# Side-chain swaps in a minibinder against a halobacterial Hsp20/alpha crystallin family protein

Target, an Hsp20/alpha crystallin family protein from Halobacteria: MEMPRQLRSAADRQEDVTITTRESDEGSEIIVDFGPGVEATLDRVGETAIVVAGDRQLEFDVPEDAREVTTNDGILIIKG

Starting minibinder, 69 residues: SRRRRRRRRALINIARPLFRQIVLLKRLIKELVAAGIIGEGSPEYRRIEREIEALERQLEAVKAAVEAQ

Folding the sequences together gives this model.
């Protein structure tokens, strides 16, 4: 599963944004933490995810091979 | 098609500010209640709730339009 460009750009621009990727026999995971005290809220419109985190808003195209896009305790999780 | 893709993008551009406003208003109402500035069920609280509900209806209509593409 390929990292959406908009997520990579957010992490590159913001020192508090951390992306962790995991690969396993069950698939891949992208985990995005937007920093201390910042909780992401997610909605999905068609194949586009819209995320509000703090004063920030971003959107990204959900990868076609993603099985799940969700938040857990304000952390964005994409599973492939 | 190029026309369908352009229409989807326009709809997403409409949805984006709606979702942002919903999130901000929900956060605001929680903060105002926690600070004791407004009470749950007060006229001010209910006015913000009605605005959130109106925005949520608009957002759902946009999502439905995207799905109809």
């Amino acid at each position: 599963m390929e990292m959406p460009r908009q997520l990579r750009s957010a992490a590159d621009r913001q020192e508090d944004v951390t992306i962790t990727t995991r690969e396993s026999d069950e698939g891949s995971e992208i985990i995005v933490d937007f920093g201390p005290g910042v909780e992401a809220t997610l909605d999905r419109v068609g194949e586009t995810a819209i995320v509000v985190a703090g004063d920030r808003q971003l959107e990204f195209d959900v990868p076609e091979d993603a099985r799940e896009v969700t938040t857990n305790d304000g952390i964005l999780i994409i599973k492939g | 098609s190029r026309r369908r893709r352009r229409r989807r993008r326009a709809l997403i551009n409409i949805a984006r500010p709606l979702f942002r406003q919903i999130v901000l208003l929900k956060r605001l109402i929680k903060e105002l209640v926690a600070a004791g500035i407004i009470g749950e069920g007060s006229p001010e609280y209910r006015r913000i709730e009605r605005e959130i509900e109106a925005l949520e209806r608009q957002l759902e209509a946009v999502k439905a339009a995207v799905e109809a593409q």

The site lies mostly on strands, where the target's nonpolar Leu42, Val45, Ile50 and Val52 sit among its polar Thr41, Asp43, Thr48, Gln57 and Glu59. Binder helix 1 makes most of the contacts, and helix 2 reaches target Asp43 and Val45. All structures are computed, and each outcome is a model's rating of the predicted interface rather than a measurement. Residues belong to the binder unless marked as the target's.

## Glutamine in place of Arg16, asparagine in place of Phe19

On helix 1, Arg16 forms a salt bridge with target Glu59 and a backbone hydrogen bond to target Gln57. Phe19 covers target Thr41, Leu42, Asp43, Ile50 and Val52. The mutant scores far below the starting design. It has no reliable pose, possibly because asparagine is too small and polar for that patch, though losing the arginine may contribute.

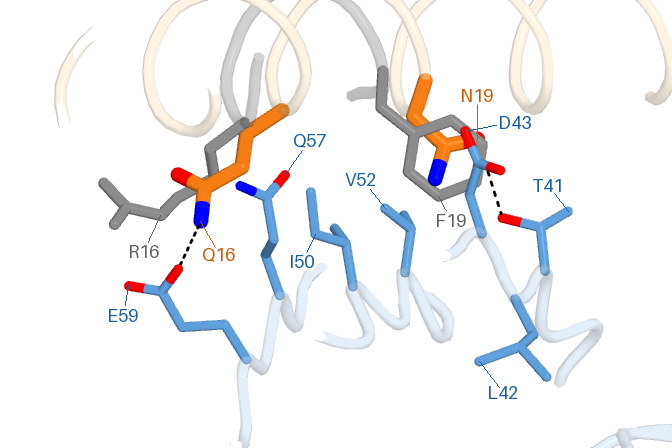
Asn19 and Gln16 (orange) replace Phe19 and Arg16 (gray) near target residues (blue) including Ile50, Val52 and Glu59. The close-ups each come from a single predicted structure, whose polar contacts are dashed; the text counts only contacts that most of the models share.

## Histidine in place of Val23, phenylalanine in place of Lys63

Val23, on helix 1, rests against target Thr41 and Val52. Lys63, on helix 2, pairs with target Asp43 and lies against target Val45. The modelled interface deteriorates sharply, leaving the binder's placement uncertain. Crowding by either ring or the missing salt bridge could be responsible.

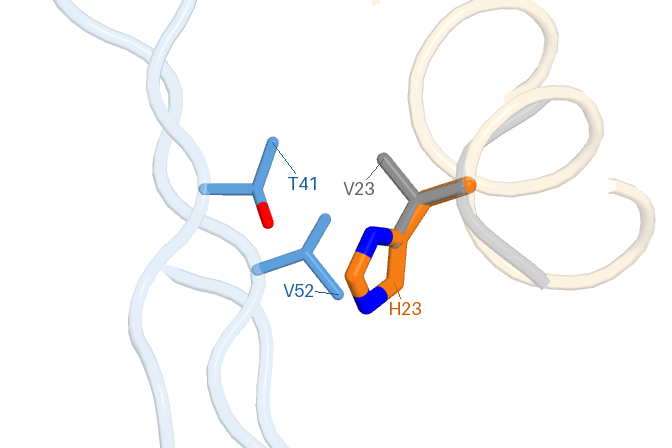
Histidine in place of Val23, overlaid on the earlier pose beside target Thr41 and Val52.

## Isoleucine in place of Phe19, methionine in place of Lys63

Phe19 occupies the middle of the site, and Lys63 offsets the charge of target Asp43. This mutant is a poorer predicted binder than the start. It docks differently, with Ile19 on target Ile31 and Asp33, and Met63 on target Ile75 and Ile77. Nonpolar character alone seems insufficient to hold the original arrangement.

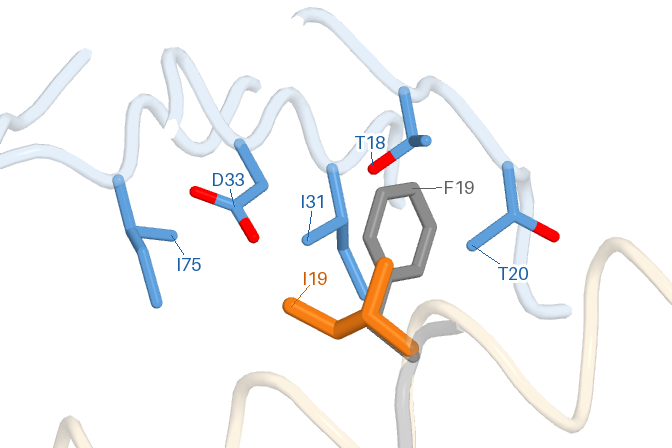
Isoleucine in place of Phe19 near target Ile31 and Asp33, with the old binder overlaid on the mutant's pose.

## Lysine in place of Val23

Val23 offers a compact nonpolar surface to target Thr41 and Val52. The swap is predicted to be severely damaging, and no dependable pose emerges. A long, charged side chain probably fits badly here, where it would shed water without an obvious acidic partner.

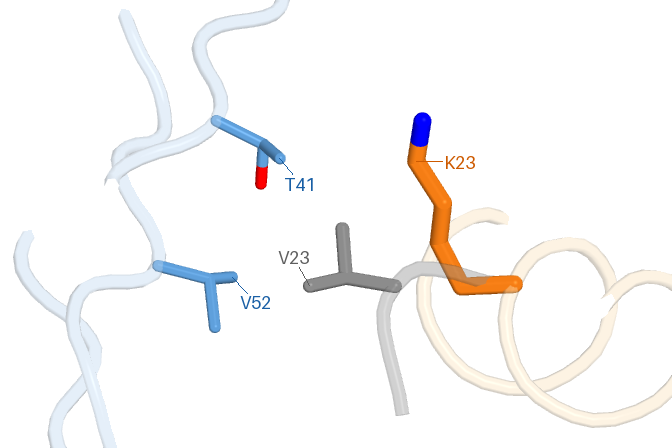
Lysine in place of Val23, beside target Thr41 and Val52.

## Leucine in place of Lys63, serine in place of Glu67

Lys63 contacts target Asp43 and Val45, while Glu67, further along helix 2, grazes the target's loop residue Gly46. The mutant scores far below the start and cannot be placed with confidence. Loss of the salt bridge is a plausible cause, although the swaps are not tested separately.

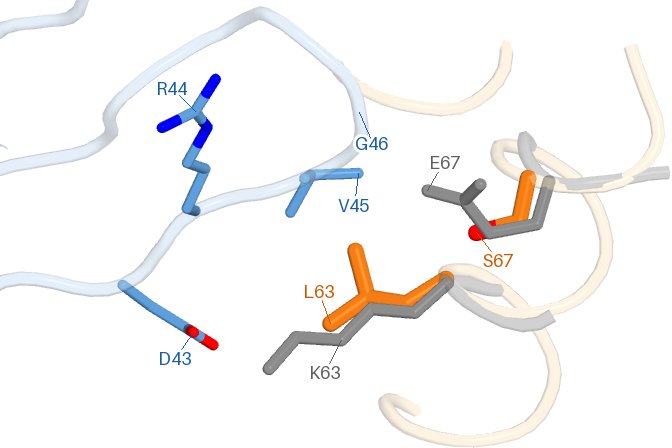
Leu63 and Ser67 replace Lys63 and Glu67, overlaid on the earlier pose near target Asp43, Val45 and Gly46.

## Glutamine in place of Arg16, valine in place of Lys63

Arg16 and Lys63 pair with target Glu59 and Asp43, respectively. Replacing both gives a much poorer predicted binder with no settled pose. Neutral side chains cannot keep either salt bridge, which may matter on this acidic surface.

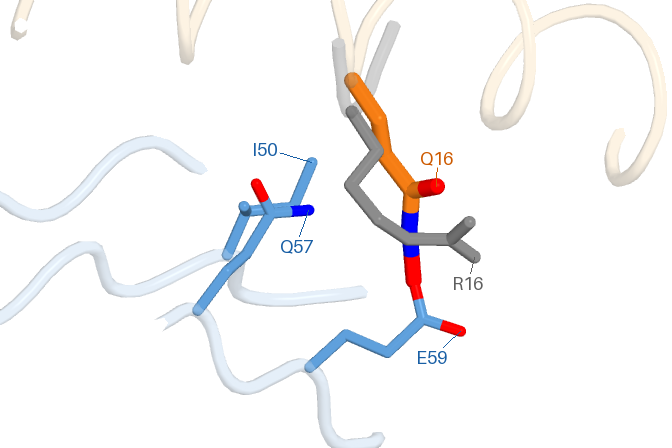
Glutamine in place of Arg16, near target Ile50, Gln57 and Glu59.

## Aspartate in place of both Leu59 and Glu67

These helix 2 residues are peripheral: Leu59 just reaches target Asp43, and Glu67 brushes target Gly46. The modelled interface improves, and this mutant becomes the current lead.

Asp67 remains marginal, while Asp59 sits near the like charge of target Asp43. Arg8 gains a salt bridge to target Glu47, but Ala15 loses its packing against target Val45, as do Arg16 and Arg20 against target Gln57. These contacts do not readily explain the gain.

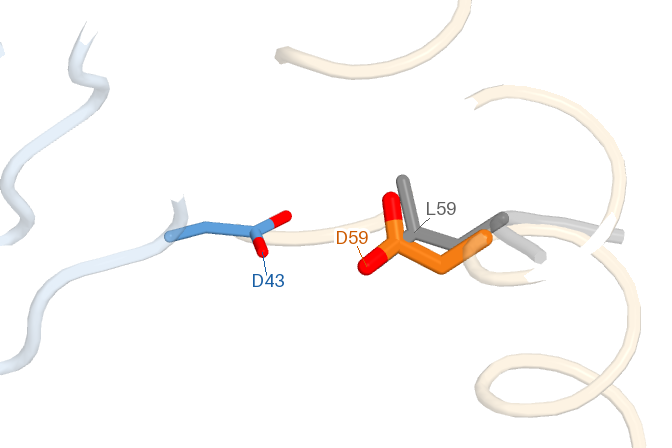
Aspartate in place of Leu59, beside target Asp43.

## Alanine in place of Arg16, tryptophan in place of Arg20

In the current lead, Arg16 contacts target Ile50, Gln57 and Glu59. Arg20, a helical turn away, hydrogen-bonds to the backbone of target Asp55. The pair is predicted to be advantageous, and both swaps are carried forward.

Trp20 spreads across target Val52, Asp55, Arg56 and Gln57. Ala16 gives up the salt bridge but keeps the backbone hydrogen bond to target Gln57, and Ala15 again meets target Val45. The broad indole ring probably adds useful packing, perhaps helped by a smaller neighbour.

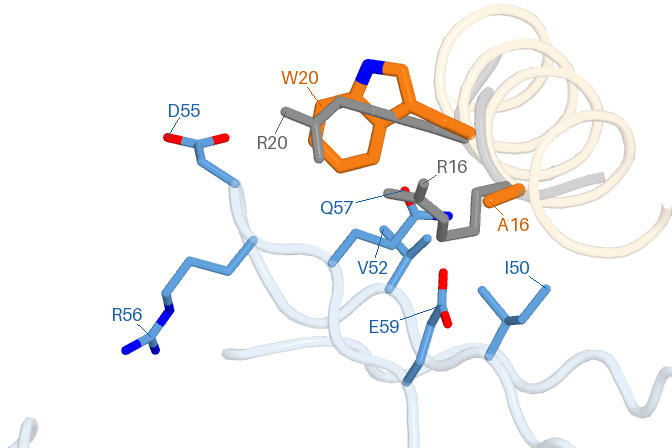
Trp20 and Ala16 replace two arginines near target Val52, Asp55, Arg56 and Gln57.

## Leucine in place of Ala15, phenylalanine in place of Trp20

Ala15 sits against target Val45, and Trp20 spans target Val52 and Asp55 through Gln57. The mutant scores far below the current lead.

Leu15 additionally reaches target Ile50, while Phe20 misses target Arg56. Ala16 touches target Glu59 but loses its hydrogen bond, and Arg27 pairs with target Glu39. Extra bulk at 15 or the smaller ring at 20 may shift the helix in a way the new contacts cannot offset.

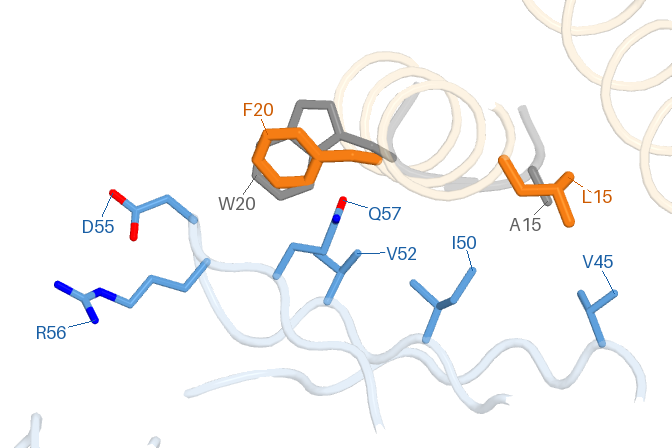
Phe20 and Leu15 replace Trp20 and Ala15 near target Val45, Ile50, Val52 and Arg56.

## Arginine in place of Ile12, isoleucine in place of Phe19

On helix 1, Ile12 leans on target Thr48 and Phe19 covers the central patch. The modelled interface deteriorates greatly. Arg12 still meets target Thr48, but Ile19 retains only target Asp43. The Arg9 salt bridge to target Glu59 and the Ala16 hydrogen bond also disappear. Isoleucine likely lacks the ring's reach, though Arg12 may share the blame.

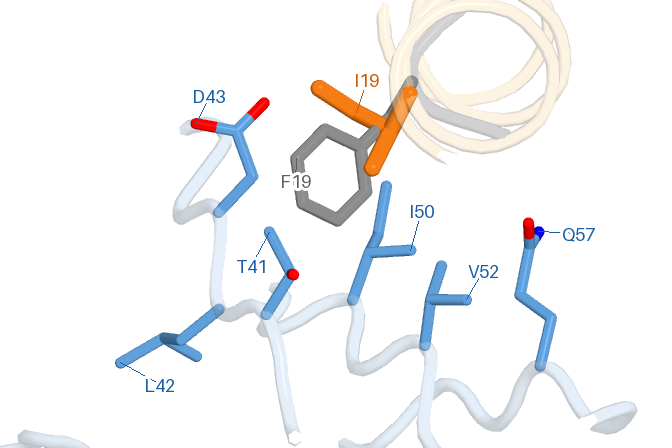
Isoleucine in place of Phe19, near target Thr41, Asp43, Ile50 and Val52.

## Threonine in place of Ala16, glycine in place of Phe19

Ala16 hydrogen-bonds to target Gln57, close to where Phe19 meets target Ile50 and Val52. The result is a far poorer predicted binder, with no trustworthy pose. Glycine removes the central side chain entirely, and both swaps may weaken the helix.

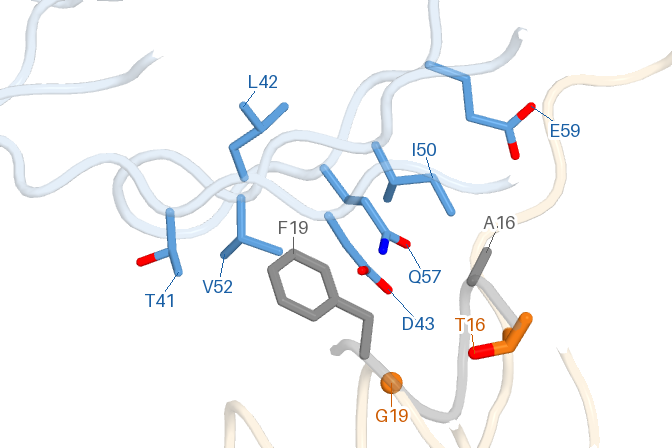
Gly19 and Thr16 replace Phe19 and Ala16, overlaid on the earlier pose near target Ile50, Val52 and Gln57.

## Leucine in place of Arg8

Arg8, early in helix 1, now makes only glancing contact with target Glu47. The mutant scores above the current lead and takes its place. Leu8 has no consistent target contact, so the reason is unclear. It might steady the helix by easing repulsion within an arginine-rich stretch.

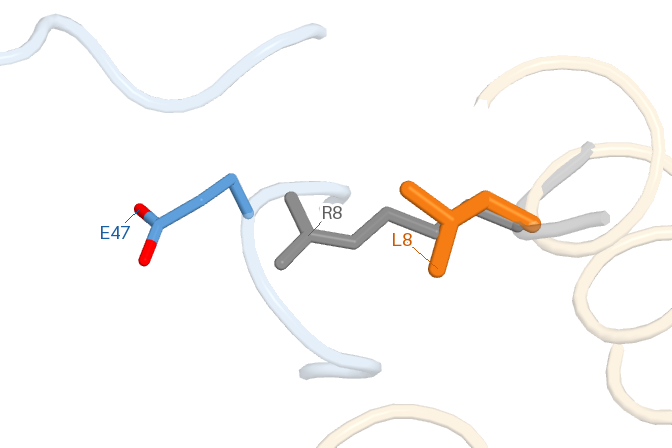
Leucine in place of Arg8, with target Glu47.

## Leucine in place of Phe19

Phe19 still spans target Thr41, Leu42, Asp43, Ile50 and Val52. This single swap is predicted to be damaging. Leu19 loses target Thr41 and Leu42 while keeping the rest, and nearby packing rearranges, with Ile12 taking over from Ala15 on target Val45. Leucine apparently suits the patch chemically but covers too little of it.

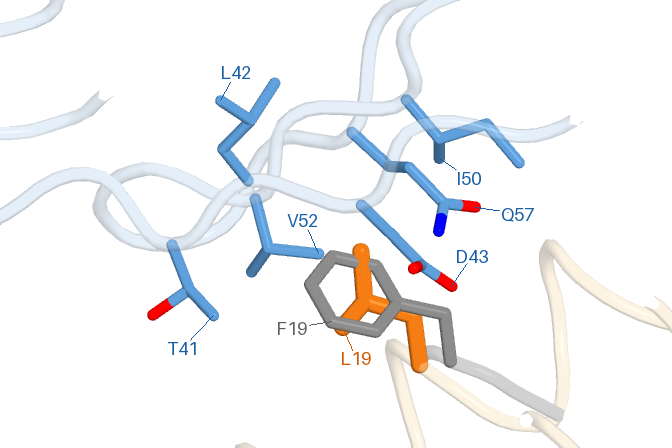
Leucine in place of Phe19, near target Thr41, Leu42, Ile50 and Val52.

## Arginine in place of Lys63, phenylalanine in place of Asp67

Lys63 engages target Asp43 and Val45, whereas Asp67 has no lasting contact. The mutant scores far below the current lead, and its docking is unresolved. Keeping the positive charge is not enough here: arginine's shape may fit poorly, or the added ring may interfere.

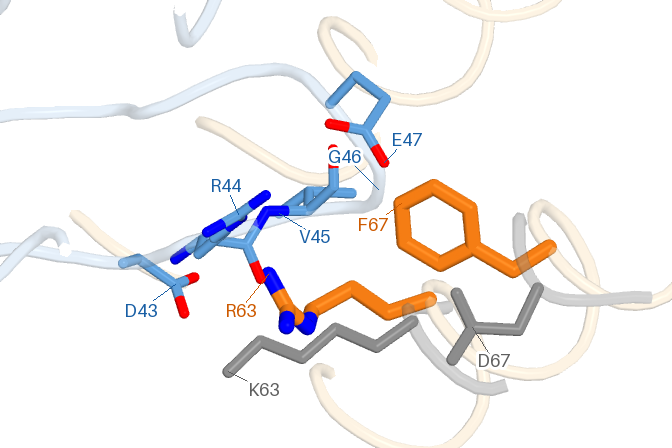
Arg63 and Phe67 replace Lys63 and Asp67, overlaid on the earlier pose near target Asp43, Val45 and Gly46.

## Lysine in place of Arg9, serine in place of Ala16

On helix 1, Arg9 forms a salt bridge with target Glu59, and Ala16 makes its backbone hydrogen bond to target Gln57. Together the swaps are predicted to be highly damaging, and no convincing pose remains. Lysine's shorter reach or serine's weaker helix preference could contribute.

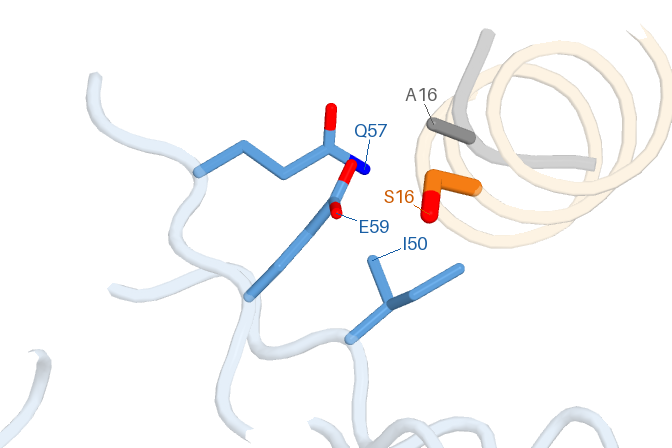
Serine in place of Ala16, overlaid on the earlier pose near target Ile50, Gln57 and Glu59.

## Proline in place of Ala16

Ala16 links helix 1 to target Gln57 through a backbone hydrogen bond. With proline, the modelled interface deteriorates steeply. The binder adopts another pose, in which Pro16 makes no persistent contact. Proline lacks a backbone amide hydrogen and probably distorts the helix.

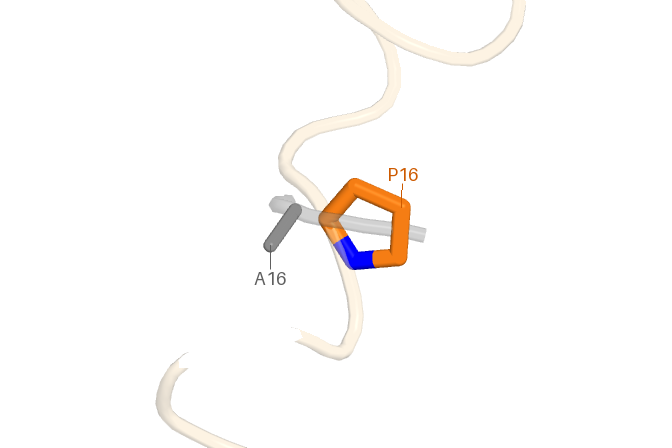
Proline in place of Ala16, with the old binder overlaid on the mutant's pose.

## The swaps carried forward

The best design has leucine in place of Arg8, alanine in place of Arg16, tryptophan in place of Arg20, and aspartate in place of both Leu59 and Glu67. It scores far above the start, with a confidently predicted interface.

Final sequence: SRRRRRRLRALINIAAPLFWQIVLLKRLIKELVAAGIIGEGSPEYRRIEREIEALERQDEAVKAAVDAQ

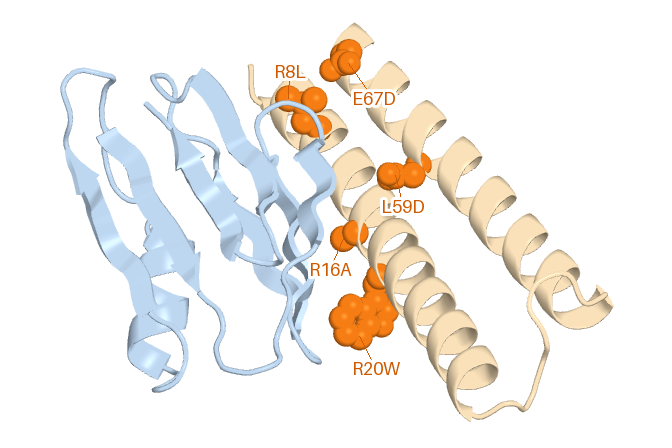
The final complex, with the target pale blue, the binder pale orange and side chains that differ from the start as orange spheres.

The predictions favor a nonpolar face on helix 1. Phe19 is preferred over smaller side chains on the patch around target Ile50 and Val52, and compact Val23 over lysine beside target Thr41. Broad Trp20 does well together with small Ala16, which keeps the backbone hydrogen bond to target Gln57. Ile12, Ala15 and Val66 extend the packing to target Thr48 and Val45.

Polar contacts border this face: Arg9 with target Glu59, Arg27 with the backbone of target Gly54, and Lys63 with target Asp43. Every mutant replacing Lys63 scores lower, although each carries another swap. Leu8 and the Asp59 and Asp67 pair are also favored, without a clear explanation in their contacts. The predictions argue against shrinking Phe19, putting lysine at 23 or proline at 16, and combining a larger residue at 15 with a smaller ring at 20.